Reading the interface of a minibinder against a putative phage head-tail adaptor

The target, a putative phage head-tail adaptor from Peptostreptococcus, or possibly one domain of it: MKRLDDVIELLQVEITSDKELNQIKKHKSAEVFCKVDSVSRGEIYNAAITGLRPTYTITMNEFEYSGESEIKYNGQLYSVLRTYKKDDYIELTVGGKLGKID

The starting binder, 79 residues long: GDEDDEDDDDARRRRRRRRLEKAMDNSEKKFYQKIDELRKMLAKGEGDPAEVERRKQWLREWMKDVQPRIARAIRAIDQ

This is the structural model for those sequences.
């Protein structure tokens, strides 16, 4: 069983409507245990074609992932670029040019 | 100086403690939800029963392993 000694926030986009106001896009977060590693050189080469720069590979329990497209780590926003399920874990490759997406 | 550094370190320790506590609370909620989901799948005859049972056992072992590690980490922060 892997040691998941770090924490990220998984961000879910909620679109809500205040009764008096316009629709609002919100992020709802959930802290989850994970392991954070730097991406490999192979990942960096592959990503150069897409124009998005992967930064981390994040391993977490598959049962806690619901398909979130954004995460927060150390106060910085990242997009989930791809996922890879292996056994009872899921690996998220995350990155991006900007910290936050509206 | 040094006192400013220690106050900053205290704030970092409190933030880490809070993150660990929230992560444990979230994991417990997801654990019970997933266990219940798998039990319902077995009762309905959905999925491969052997794989569903294996996954239930893995989740129980994960929860048993994580709780004491996180409790020790939180106590270490409070020292």

In the starting model, two binder helices lie across the site. The first meets the target's strand residues Val7 and Ala30 through Phe33, and continues to its helical Phe63 and Glu64. The second also reaches target Phe33 and Phe63, along with Met1, Asp5, Asn61, Glu62, Asp88 and Tyr89. All structures and outcomes here come from computation, and none was measured in an experiment.

Each round changes the binder and compares the result with the current lead, the best design up to that point.

1. Q: Binder Ala23 sits against target Val7, Glu31, Val32 and Phe33, while Arg55 forms salt bridges with target Glu62 and Asp88. What does A23L + R55Y do? A: It brings a large predicted loss, and the starting design stays the lead. The model cannot place the variant reliably. Leucine may overfill a snug space, and tyrosine gives up the positive charge, but either could be responsible.

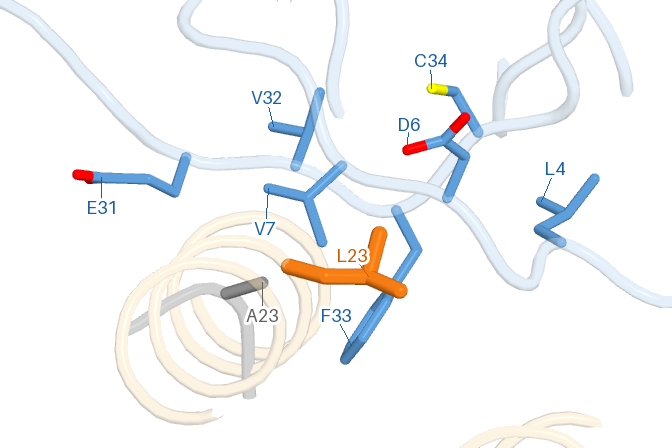
A23L overlaid on the earlier design's pose near target Val7, Glu31, Val32 and Phe33, with the old side chain gray, the new one orange and target residues blue. In every panel, a dashed line is a polar contact in that particular model; a bond that most other predictions lack is treated as absent in the text.

2. Q: Arg15, in the binder's first helix, has no lasting contact with the target. Does R15T matter? A: The variant is predicted to bind worse and is dropped. No dependable binding arrangement emerges, and contacts do not explain why. Threonine favors helices less than arginine does, so the effect may be indirect.

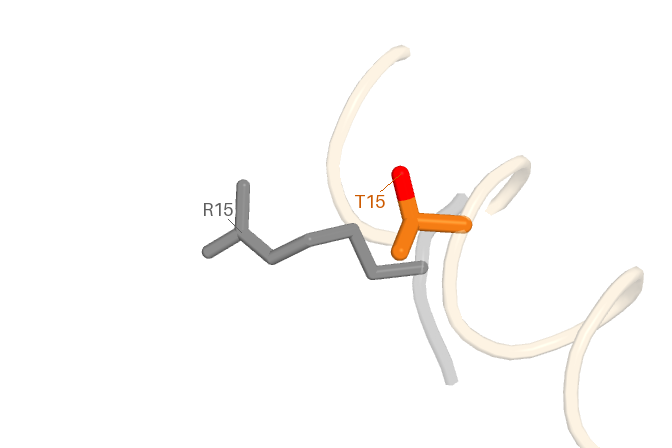
R15T, with no target residue close enough to be drawn.

3. Q: Binder Glu3 lies in a loop with no regular target contact. Lys30 rests on target Phe63 and Glu64 and hydrogen-bonds to Ser66, while Glu61 grazes target Met1. How does E3Y + K30A + E61D fare? A: Computed binding goes down sharply, so none is kept. The variant's placement is uncertain. Alanine cannot match lysine's reach or its hydrogen bond, which makes K30A a suspect, though it is not tested alone.

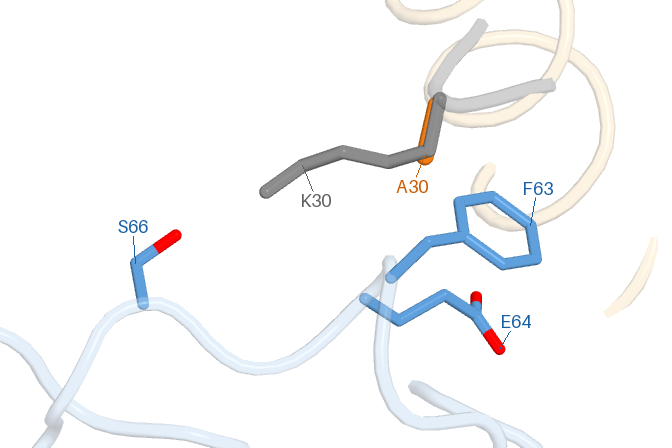
K30A with target Phe63, Glu64 and Ser66.

4. Q: Binder Lys22 lies against target Glu31. What follows from K22Y? A: The change is expected to hurt, and Lys22 stays. Tyrosine still touches target Glu31, but a flexible, positive side chain may suit that acidic neighbor better than a neutral ring.

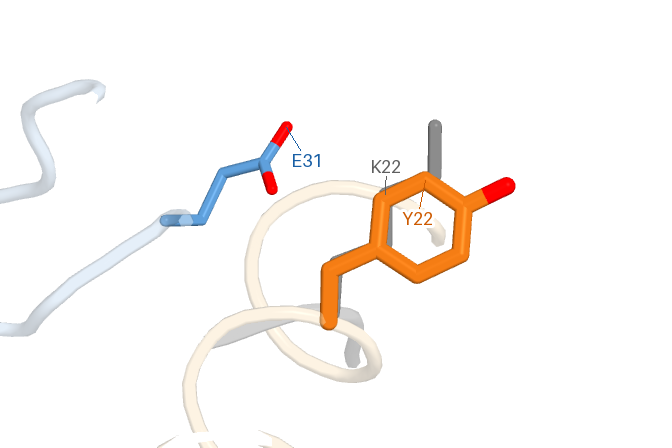
K22Y beside target Glu31.

5. Q: Binder Trp58 covers target Met1, Phe63, Asp88 and Tyr89, while Glu3 and Ala73 make no consistent target contact. What comes of E3Y + W58F + A73Q? A: This is a predicted gain, and all three changes enter the current lead. Phe58 keeps target Met1, Asp88 and Tyr89 but lets go of Phe63. Gln73 brushes target Asp5, Tyr3 finds no steady partner, and the binder's Trp62 now reaches target Leu4. The smaller ring may let the second helix settle differently, but the credit belongs to the set.

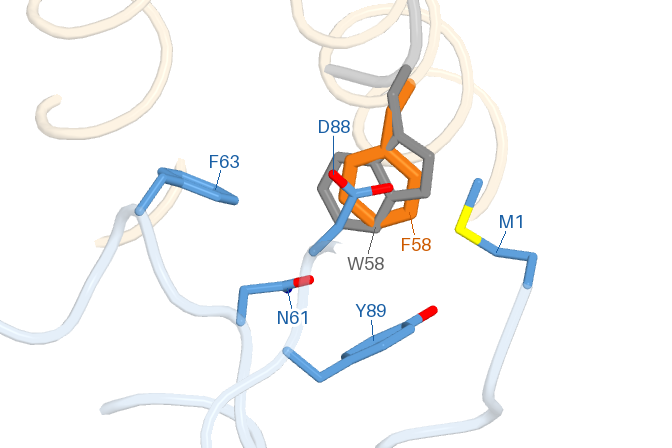
W58F among target Met1, Asn61, Phe63, Asp88 and Tyr89.

6. Q: Binder Trp62 spans target Met1, Leu4, Phe33, Asn61 and Phe63. What is the effect of W62Y? A: Binding is less likely, by the model, and the lead keeps tryptophan. Tyrosine holds target Met1, Asn61 and Phe63 but loses Leu4 and Phe33. The salt bridges from binder Arg55 to target Asp88 and from binder Arg69 to target Asp5 also disappear. With these neighbors, the smaller ring seems to leave the patch less well covered.

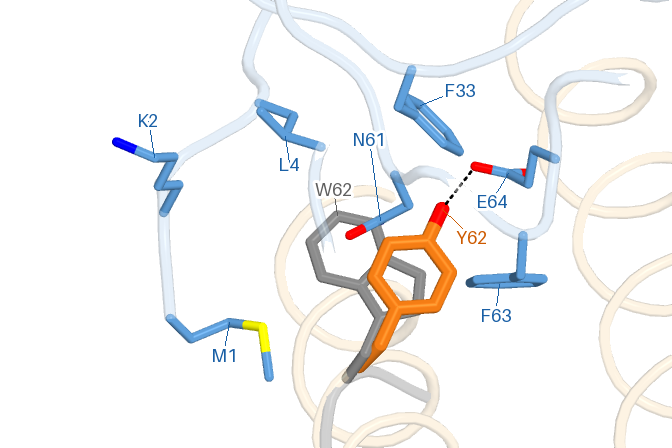
W62Y with target Met1, Leu4, Phe33, Asn61 and Phe63.

7. Q: Binder Trp62 has those same partners, and nearby Asp65 only skims target Met1. What about W62T + D65F? A: The pair is predicted to bind much worse and is discarded. Phe65 does settle against target Met1, but Thr62 keeps only faint contact with target Met1 and Asn61. A ring at the edge probably cannot make up for removing one from the center.

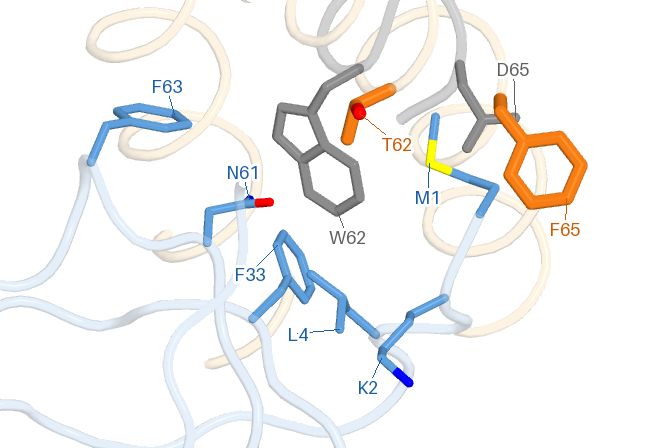
W62T + D65F near target Met1, Leu4, Phe33, Asn61 and Phe63.

8. Q: Binder Ala23 nestles against target Val7 and Glu31 through Phe33, and Arg55 pairs with target Glu62 and Asp88. How does A23G + R55K compare? A: Computed binding goes down, leaving the lead unchanged. Gly23 hardly meets target Glu31 and Phe33, and Lys55 holds no steady contact despite keeping the charge. Alanine's methyl group and arginine's longer, forked tip may both matter, but their effects are not separated.

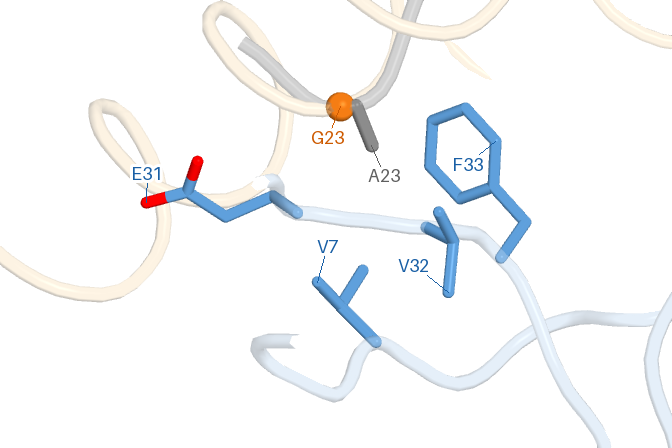
A23G facing target Val7, Glu31, Val32 and Phe33.

9. Q: Binder Lys22 touches target Glu31, and Phe58 lies on target Met1, Asp88 and Tyr89. Arg69 pairs with target Asp5, close to the target's positive Arg3. Where does K22V + F58Y + R69K lead? A: It leads to a large predicted loss and is set aside. Without a trustworthy model of the complex, the cause stays open. Valine removes the charge beside target Glu31, tyrosine adds a hydroxyl that needs a partner, and lysine offers fewer hydrogen bonds than arginine.

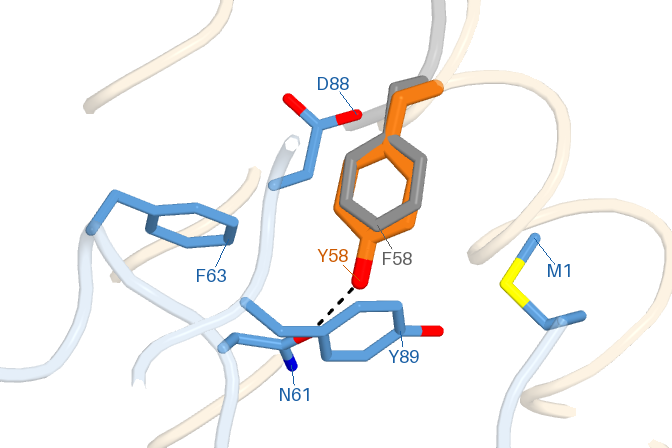
F58Y with target Met1, Asn61, Phe63, Asp88 and Tyr89.

10. Q: Binder Glu61 lightly touches target Met1, and Ile70 leans on target Phe33. What happens with E61D + I70Y? A: The pair is expected to hurt badly, and neither change is kept. Asp61 still grazes target Met1. Tyr70 touches target Leu4 and Phe33 and hydrogen-bonds to the Leu4 backbone, but binder Val66 loses target Phe33 and binder Arg69 loses its salt bridge to target Asp5. The ring may displace its neighbors, or aspartate may weaken the helix.

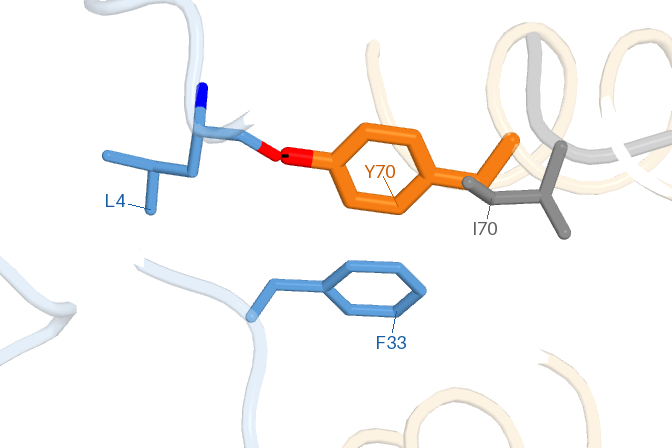
I70Y beside target Leu4 and Phe33.

11. Q: Binder Lys34 lies along target Phe63. What does K34Q do? A: The variant is far less likely to bind, by the model, so lysine remains. No convincing placement is found. Lysine's long carbon chain may suit the aromatic ring, or its charge the acidic target residues on either side of it.

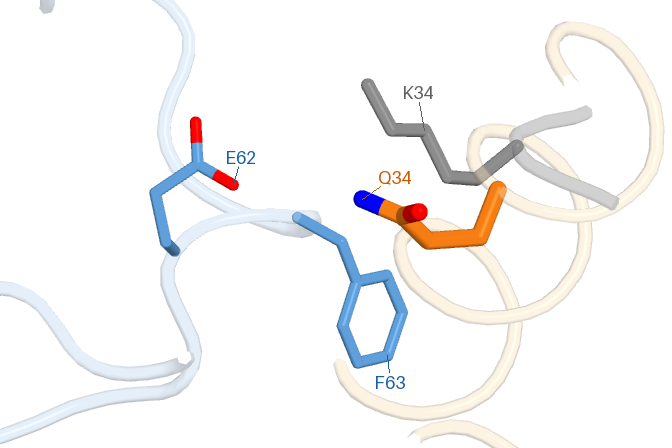
K34Q overlaid on the earlier design's pose, with target Glu62 and Phe63.

12. Q: Binder Asn26 hydrogen-bonds to the backbone of target Glu31, and Arg69 bridges to target Asp5 near Arg3. How does N26K + R69I turn out? A: Computed binding falls steeply, and the lead stands. The model settles on no clear arrangement. Isoleucine cannot form the salt bridge and lysine may be too long for the backbone bond, so either loss could contribute.

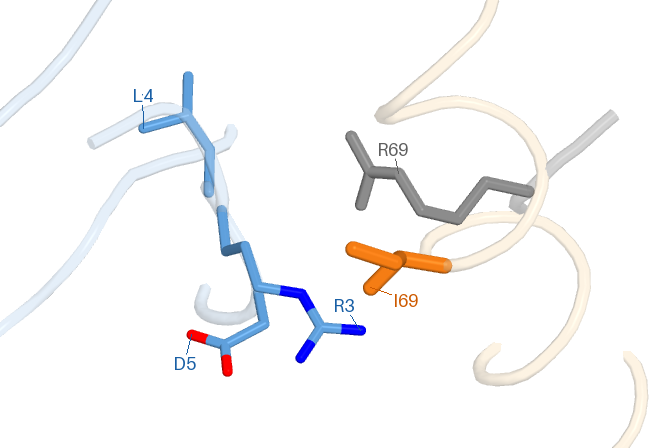
R69I near target Arg3, Leu4 and Asp5.

13. Q: Binder Met24 rests on target Phe33, and Trp62 covers target Met1, Leu4, Phe33, Asn61 and Phe63. What results from M24F + W62Y? A: The pair is predicted to bind better and joins the current lead. Phe24 lies against target Phe33, while Tyr62 again gives up target Leu4 and Phe33. Binder Arg69 and Gln73 gain hydrogen bonds to the backbones of target Leu4 and Asp5, respectively, though binder Arg55 loses target Asp88. Since W62Y alone is a predicted loss on the same lead in round 6, M24F makes the difference here. Its ring may supply the cover on target Phe33 that tyrosine withdraws.

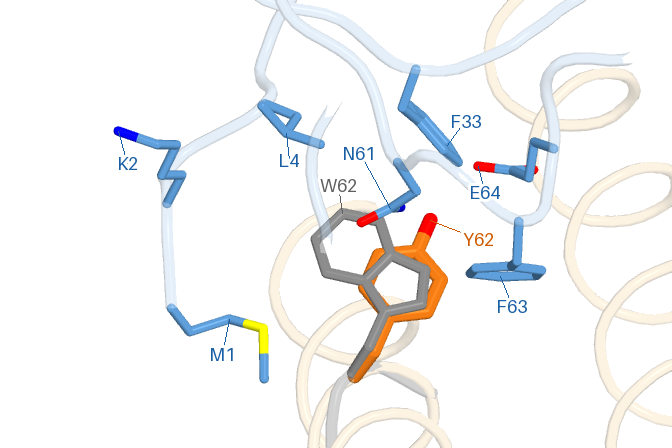
W62Y among target Met1, Leu4, Phe33, Asn61 and Phe63.

14. Q: Binder Lys22 touches target Glu31, Phe31 just reaches target Phe63, and Arg69 bonds to target Asp5 and the Leu4 backbone. What does K22E + F31W + R69D bring? A: The predicted loss is large, and the set is dropped. The complex cannot be modelled with confidence. Both charge reversals put an acid beside a target acid, so repulsion is plausible, though the bulkier tryptophan may also contribute.

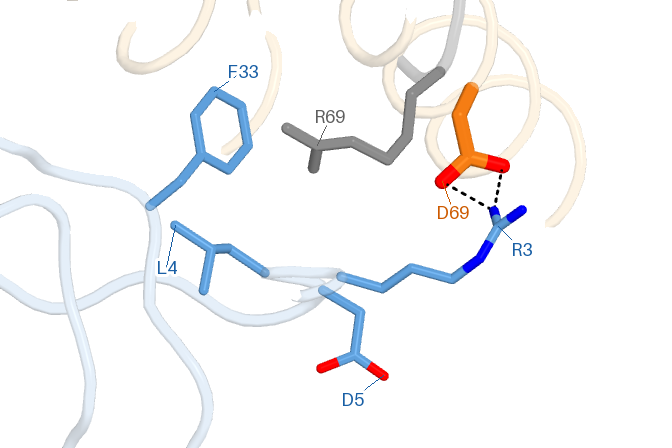
R69D with target Arg3, Leu4, Asp5 and Phe33.

15. Q: Binder Val66 makes a nonpolar contact with target Phe33. How does V66R fare? A: Computed binding goes up, and Arg66 enters the current lead. It keeps target Phe33 while adding a salt bridge to Asp5 and a hydrogen bond to the Leu4 backbone. Binder Arg69 gives up its own bond to that backbone and now lies against target Arg3, and binder Ile70 leaves target Phe33. Arginine probably fits because its carbon chain can cover the ring while its charged tip reaches the polar groups beyond.

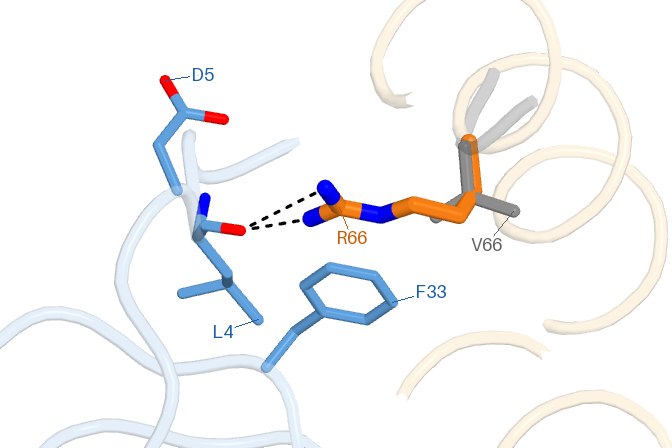
V66R with target Leu4, Asp5 and Phe33.

16. Q: Binder Lys34 rests on target Phe63, Glu61 skims target Met1, and Ala71 has no steady target partner. What is the result of K34Q + E61D + A71P? A: The variant is predicted to bind much worse and is not kept. The changed residues touch much what they did before. Elsewhere, binder Phe58 and Ile70 regain target Phe63 and Phe33, binder Arg19 and Arg69 stop packing against target Val7 and Arg3, and binder Gln73 trades its backbone bond to target Asp5 for a side-chain one. These shifts do not clearly explain the result. Proline may disrupt the second helix, and K34Q is already a large predicted loss alone in round 11.

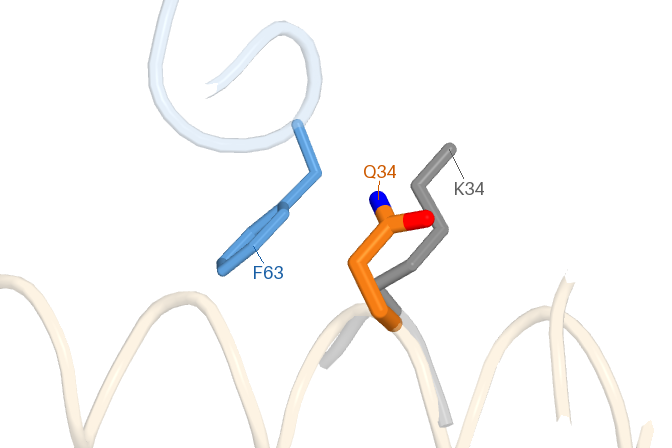
K34Q beside target Phe63.

The best design is the one from round 15, carrying E3Y + M24F + W58F + W62Y + V66R + A73Q. It has a confidently modelled interface and is predicted to bind far better than the start.

Its sequence: GDYDDEDDDDARRRRRRRRLEKAFDNSEKKFYQKIDELRKMLAKGEGDPAEVERRKQFLREYMKDRQPRIARQIRAIDQ

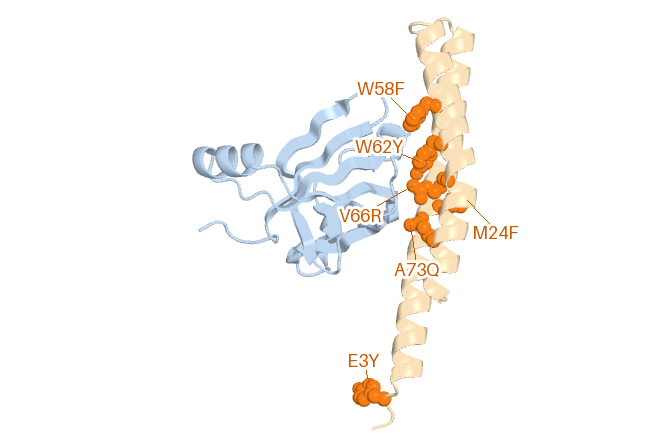
The final complex, with the target pale blue, the binder pale orange and side chains that differ from the start shown as orange spheres.

What does this target want from a binder? The predictions favor close cover of its two rings, Phe33 and Phe63. Binder Ala23, Phe24 and Arg66 meet the first, while Lys30, Lys34, Leu59 and Tyr62 meet the second. Position 23 appears to suit alanine, and position 58 holds an aromatic ring over target Met1, Asp88 and Tyr89, though neither is tested alone. Position 62 also seems to need a ring, with tyrosine favored only in company with Phe24.

Around this core, the predictions favor long, positive side chains near target acids: binder Lys22 by Glu31, Arg54 by Asp88, Arg55 by Glu62, and Arg66 and Arg69 by Asp5. Binder Asn26 and Arg66 add hydrogen bonds to the target backbone, as does Gln73, while Ser27 bonds to target Glu64.

The clearest things to avoid, by the model, are the single changes K22Y, K34Q and R15T, the last showing that even a residue off the interface can count. Grouped changes also caution against acids facing target Glu31 or Asp5, a small residue at 62, extra bulk at 23 or 70, and proline in the second helix. E61D appears only in sets with large predicted losses, but its own share is unknown.